# Editing a minibinder against a bacterial lipoprotein

The binder covers a patch of a bacterial lipoprotein made of strands, exposed loops and a short helical stretch, where hydrophobic side chains lie among charged ones.

Target sequence: MKARAIGAGIGLLTLSMLSGCASGPDNESLCATVSGYQMPDESQGLYRAVVTHLNGKPVISRPNYRLAPGEYQFTLAELIDSPRLKVKLAARQTKTLTLHLEANQRYHLAAQFNQDKIYRGLDTDYWQPVVWAQESHECEFLNESN

Starting design, a 78-residue minibinder: QKERELRLFLLEDAVYLRAVLGDEDVEKFVEENFTEEKVRKNPVAIAKKYLRRAKEQGVEMTEEEIKDVIENYKTAAQ

A model of the two together, with the target as the first chain:
Amino acid sequence: MKARAIGAGIGLLTLSMLSGCASGPDNESLCATVSGYQMPDESQGLYRAVVTHLNGKPVISRPNYRLAPGEYQFTLAELIDSPRLKVKLAARQTKTLTLHLEANQRYHLAAQFNQDKIYRGLDTDYWQPVVWAQESHECEFLNESN
Amino acid sequence: QKERELRLFLLEDAVYLRAVLGDEDVEKFVEENFTEEKVRKNPVAIAKKYLRRAKEQGVEMTEEEIKDVIENYKTAAQ
Repeated sequence: MKARAIGAGIGLLTLSMLSGCASGPDNESLCATVSGYQMPDESQGLYRAVVTHLNGKPVISRPNYRLAPGEYQFTLAELIDSPRLKVKLAARQTKTLTLHLEANQRYHLAAQFNQDKIYRGLDTDYWQPVVWAQESHECEFLNESN
Repeated sequence: QKERELRLFLLEDAVYLRAVLGDEDVEKFVEENFTEEKVRKNPVAIAKKYLRRAKEQGVEMTEEEIKDVIENYKTAAQ
């Protein structure tokens, strides 16, 4: 009667054959994505922003950053080309945004422009960094060729 | 449209370099080197100036990132 059940138990030898295949993504291989390349909705006062530093360390400008889950301080510069923004380059200072990144999430950065007046000279109060969208996005650090 | 894209490309470089360079030199450096005329004339030369100044300020770059910057300048010059 139990011979077929024992056959199913012996089928656990297939599990021993699967021991070499007991691999899958773990938390160490998972990542989040931070993106600044998508054009946000300018009718809502949103403009592109770019990352200049990550946790105080200067980084090359990239459209996307793949990062392990955790807390990061992003230093951002704004790409506001509105005719209402007439400040000098010296006023175009960076601002920081601290984010806690979760695995398999994509965060879209932007500069929120305060469109209440024409900004001139050395006025720095015209924008703040924002996350304008967050969505599920599968992310895993690749271990091929590195 | 292409004119705006080049202006935004140059603005990105200006604000990035301002963020990583010293204040007093950056405006002069940007005005002298990162113009539409100079990028259209010799985009690779301008890309190399950008990369040199970023490296001098401690920005670490892979070979692939260096190639990408150069290609971005070539594309912006078209």

Binder helix 1 runs from the target's acidic E42 and D81, across L79, A77 and T52, to L89 and A90, which helix 2 also reaches. A binder loop and helix 5 meet the target loop spanning K57 to R62. All structures and binding effects here are computational predictions, with no experimental measurements behind them.

Each variant makes one edit to the binder and is compared with the working design, the best one so far.

## 1. V69T

Binder V69, in helix 5, packs against target I60. With threonine here, the variant scores level with the starting design, which stays in place. T69 makes no steady target contact, suggesting that this hydrophobic touch contributes little.

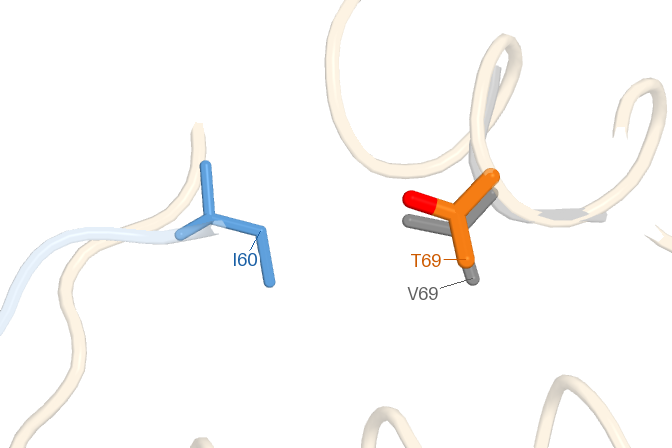
V69T beside target I60, with the old side chain gray, the new one orange and target residues blue. Each close-up shows one of several predicted models, with close polar atoms joined by dashes; the text goes by what most predictions agree on, which may be fewer bonds.

## 2. R4Y

In binder helix 1, R4 forms salt bridges with target E42 and D81. The tyrosine variant underperforms by a wide margin in silico and is dropped. It cannot be placed on the target with confidence, so its contacts are unknown. A neutral ring probably cannot replace arginine's charge pairing with these acids.

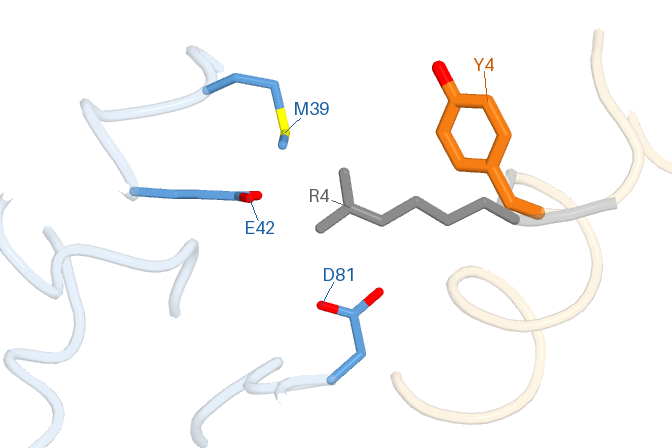
R4Y overlaid on the earlier design's pose, with target M39, E42 and D81.

## 3. A19L

Binder A19, in helix 1, rests against target T52. With leucine, the modelled interaction gets weaker, and alanine stays. L19 lies against target Q93 and T94 instead, while binder V20 takes up T52. Contacts shift elsewhere too, with binder V59 leaving target I60, so the extra bulk may change how the helix sits.

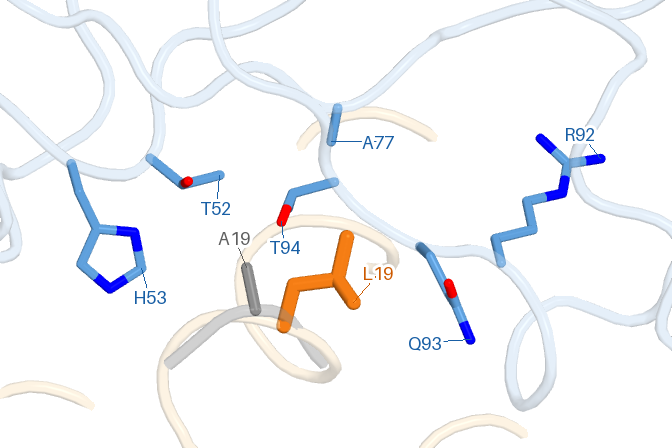
A19L among target T52, A77, Q93 and T94.

## 4. E65D

Binder E65, in helix 5, packs against target I60 and R62 and forms a salt bridge with R62. Shortening it to aspartate makes the modelled interaction much stronger, and E65D enters the working design.

D65 keeps the salt bridge and the I60 contact but no longer packs on R62. Binder L11 and V15 lose target R92, and binder M61 loosens from I60. A shorter, less flexible acid may hold the charge pair at lower cost, though the contacts alone do not explain so large a gain.

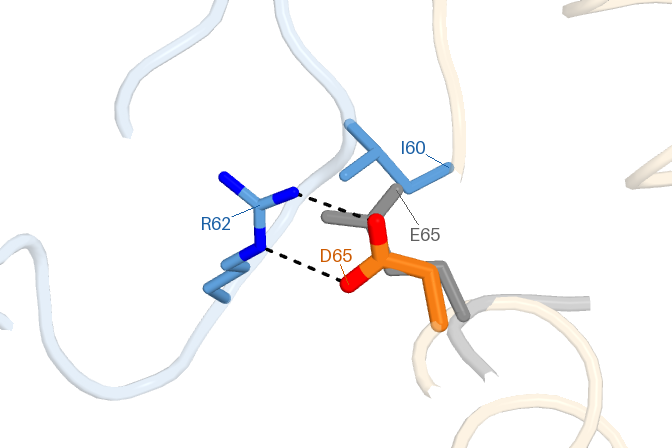
E65D next to target I60 and R62.

## 5. D68N

D68, also in binder helix 5, has no steady contact with the target. Swapping it for neutral asparagine leaves the modelled interface about as good as before, and the edit is not kept. N68 also stays clear, so the charge here appears unimportant.

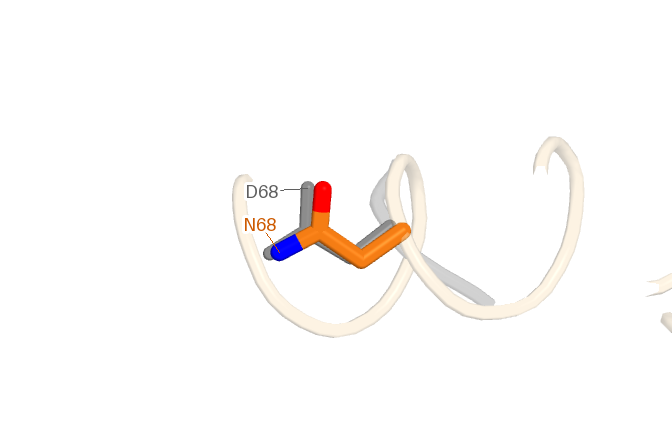
D68N, with no target residue close enough to draw.

## 6. A76M

Binder A76 sits near the end of helix 5, off the interface. The methionine variant scores about the same as the working design and is set aside. The longer side chain still finds nothing on the target to pack against.

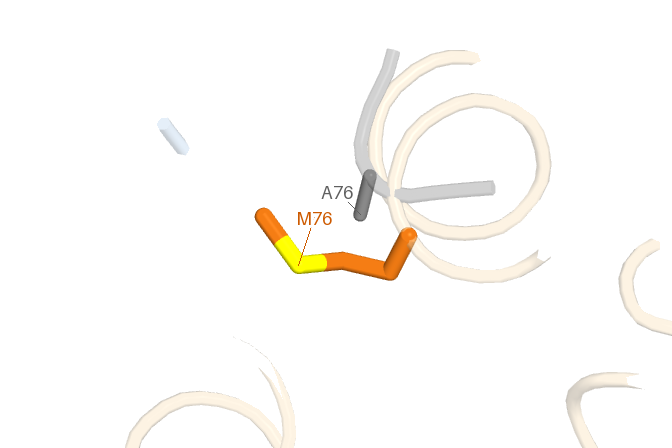
A76M, shown without target residues because none is nearby.

## 7. E24A

In binder helix 2, E24 makes no lasting target contact. Trimming it to alanine has no clear effect in silico, so glutamate remains. A24 has no partner either, consistent with a position outside the binding surface.

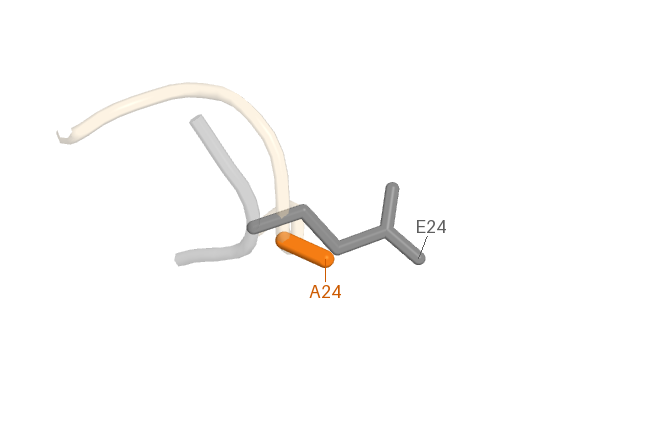
E24A, with the target too distant to appear.

## 8. M61Y

Binder loop residue M61 only grazes target I60 in the working design. With tyrosine, the modelled interface deteriorates, and the edit is discarded. Y61 does pack against I60, but binder D65 loses its own contact there. The ring may crowd out a more useful neighbour.

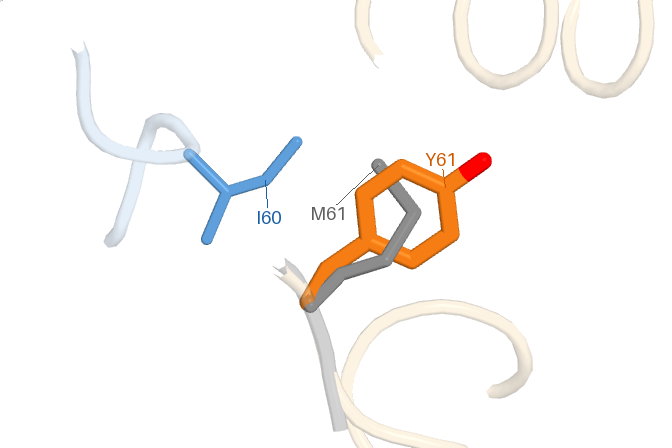
M61Y alongside target I60.

## 9. R4K

This edit puts lysine in place of the binder arginine that bridges target E42 and D81. The variant scores below the working design, and R4 stays. K4 holds no steady target contact, although binder V15 picks up target L79. Positive charge alone seems insufficient: arginine's longer reach and broad guanidinium group, which tyrosine also lacks, probably let it engage both acids.

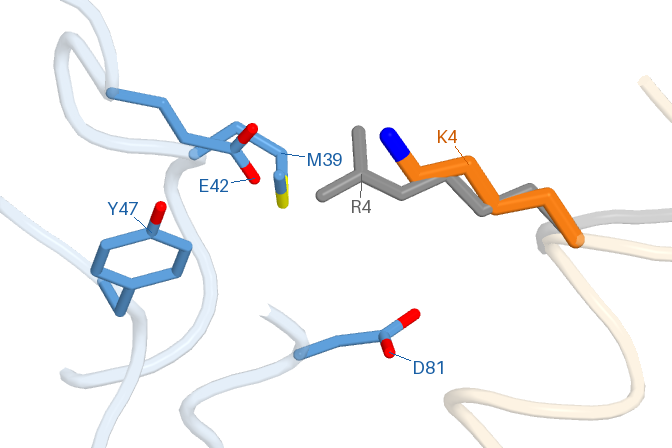
R4K near target M39, E42, Y47 and D81.

## 10. A19V

Valine replaces binder A19, the small residue against target T52. The variant underperforms in silico and is not carried forward.

V19 keeps T52 and adds target T94, and binder Y50 reaches I60. However, binder V15 trades target A77 for L79, and binder R18 loses its hydrogen bond to the L89 backbone. As with leucine, a larger side chain appears to disturb the fit of helix 1.

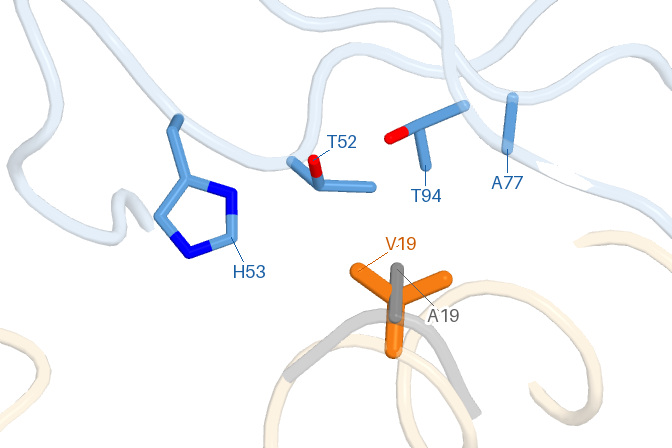
A19V with target T52, H53, A77 and T94.

## 11. L8F

Binder L8, a helical turn from R4, packs against target D81. Phenylalanine makes the modelled interaction weaker, so leucine is retained. F8 has no steady contact, the R4 salt bridges disappear, and binder L11 leaves target L79. Binder V15 and V20 gain contacts, but the rigid ring likely pushes the start of helix 1 away from the acidic site.

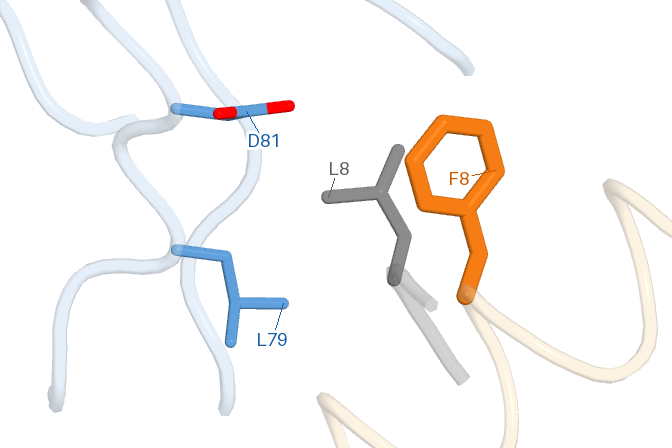
L8F beside target L79 and D81.

## 12. R18G

In helix 1, binder R18 packs against target L89 and A90 and hydrogen-bonds to the backbone of L89, A90 and R92. The glycine variant scores below the working design and is dropped. G18 makes no steady target contact. Having no side chain to lay against L89 may account for the loss, as may glycine's tendency to destabilize helices.

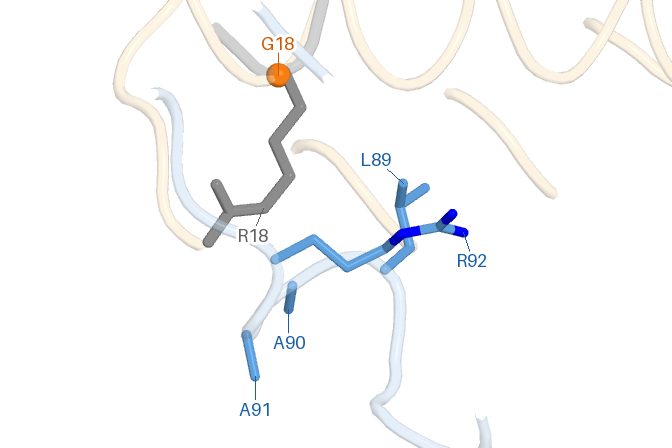
R18G facing target L89, A90, A91 and R92.

## 13. A54I

Binder A54, in helix 4, makes no steady contact with the target. With isoleucine, the variant outperforms the working design in silico, and A54I is carried forward alongside E65D.

I54 reaches target I60, and binder L11 and V15 regain target R92. The larger hydrophobic side chain plausibly fills space beside I60 and shields it from water.

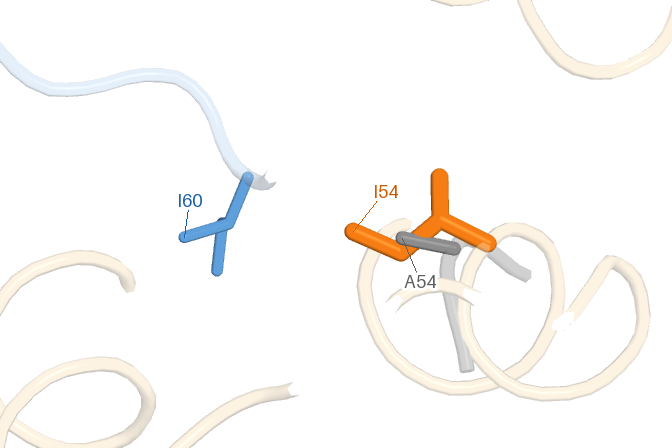
A54I next to target I60.

## 14. R18D

In the updated working design, binder R18 packs against target L89 and A90 without its earlier backbone hydrogen bonds. Reversing the charge with aspartate leaves the modelled interaction essentially unchanged, and arginine stays. D18 still touches L89. Together with glycine, tested on an earlier design, this suggests that having a side chain here matters more than its charge.

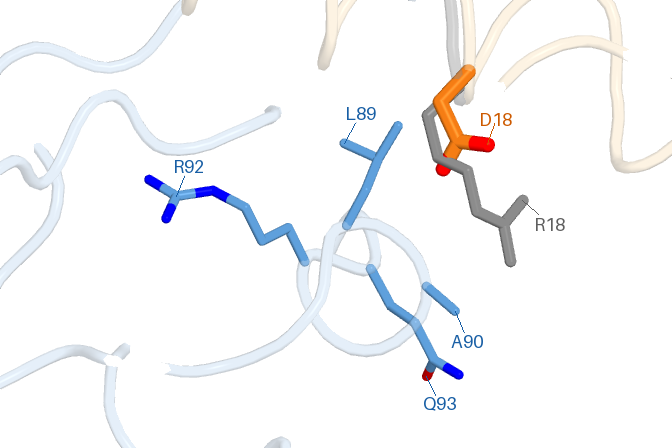
R18D near target L89, A90, R92 and Q93.

## 15. E27D

Binder E27, in helix 2, packs on target L89 and hydrogen-bonds to the A90 backbone. The aspartate variant scores on a par with the working design and is not adopted. D27 only brushes A90, and binder L11 and V15 lose target R92. These contacts therefore seem dispensable.

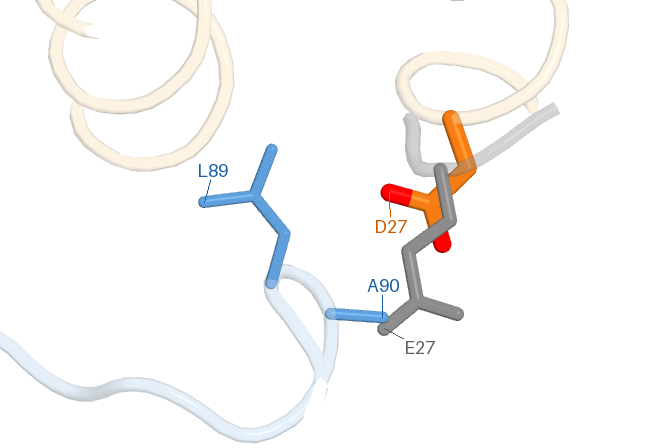
E27D beside target L89 and A90.

## 16. V59F

The binder's loop residue V59 nestles against target P58, V59 and I60. With phenylalanine, the modelled interface deteriorates sharply, and valine is kept.

F59 touches the same target residues, but binder E12 loses its hydrogen bond to target S61, and L11 and V15 lose R92. The R92 contacts have gone before without penalty, so a likelier cause is that the ring is too large and disturbs the fit along the target loop.

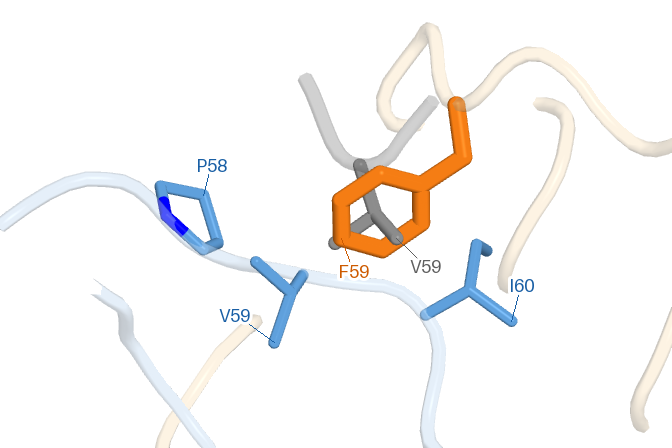
V59F against target P58, V59 and I60.

## 17. V30I

In the working design, binder V30 of helix 2 packs against target L89. Isoleucine makes little difference in silico and is not kept. I30 has no steady contact, binder E27 slips off L89, and L11 and V15 again release R92. This edge of the interface appears tolerant.

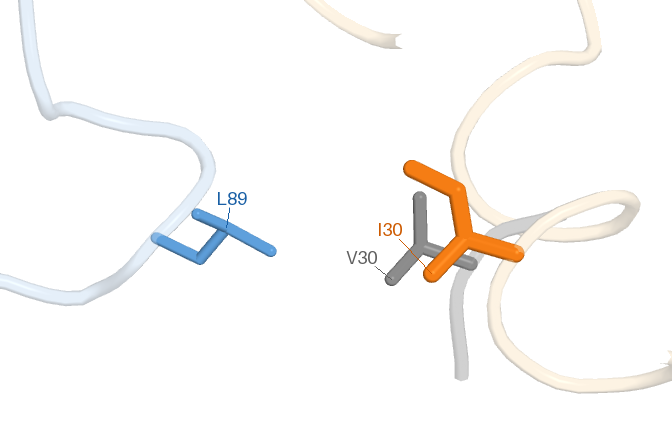
V30I near target L89.

## The final design

The best design carries E65D and A54I. It scores far above the start, and its interface is predicted with confidence.

Final sequence: QKERELRLFLLEDAVYLRAVLGDEDVEKFVEENFTEEKVRKNPVAIAKKYLRRIKEQGVEMTEEDIKDVIENYKTAAQ

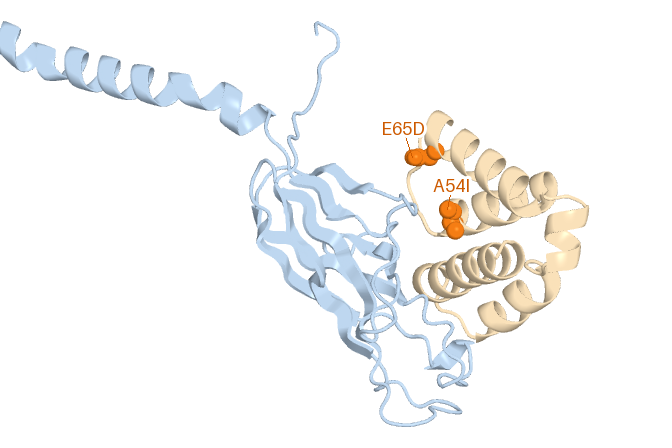
The final complex, with the target pale blue, the binder pale orange and side chains that differ from the start shown as orange spheres.

## What this target wants from a binder

The predictions favor close-fitting side chains around target I60. At binder position 65, aspartate is preferred to glutamate for pairing with target R62. Isoleucine at 54 adds hydrophobic packing, while compact valine suits 59.

Along binder helix 1, they favor arginine at 4 for target E42 and D81, leucine at 8, and alanine at 19 against T52. Position 18 does better with a side chain near L89, and tolerates either charge tested.

Other binder residues persist at the modelled interface but were never edited. E12 pairs with target R48 and hydrogen-bonds to S61, Y16 hydrogen-bonds to the target V59 backbone, and E60 pairs with K57. L11 and V15 cover target L79 and A77.

The predictions disfavor the aromatic replacements tried at binder positions 4, 8, 59 and 61, lysine at 4, glycine at 18, and extra bulk at 19. The edits at 24, 27, 30, 68, 69 and 76 make little computed difference. A new contact seems to help only when it leaves the surrounding fit intact.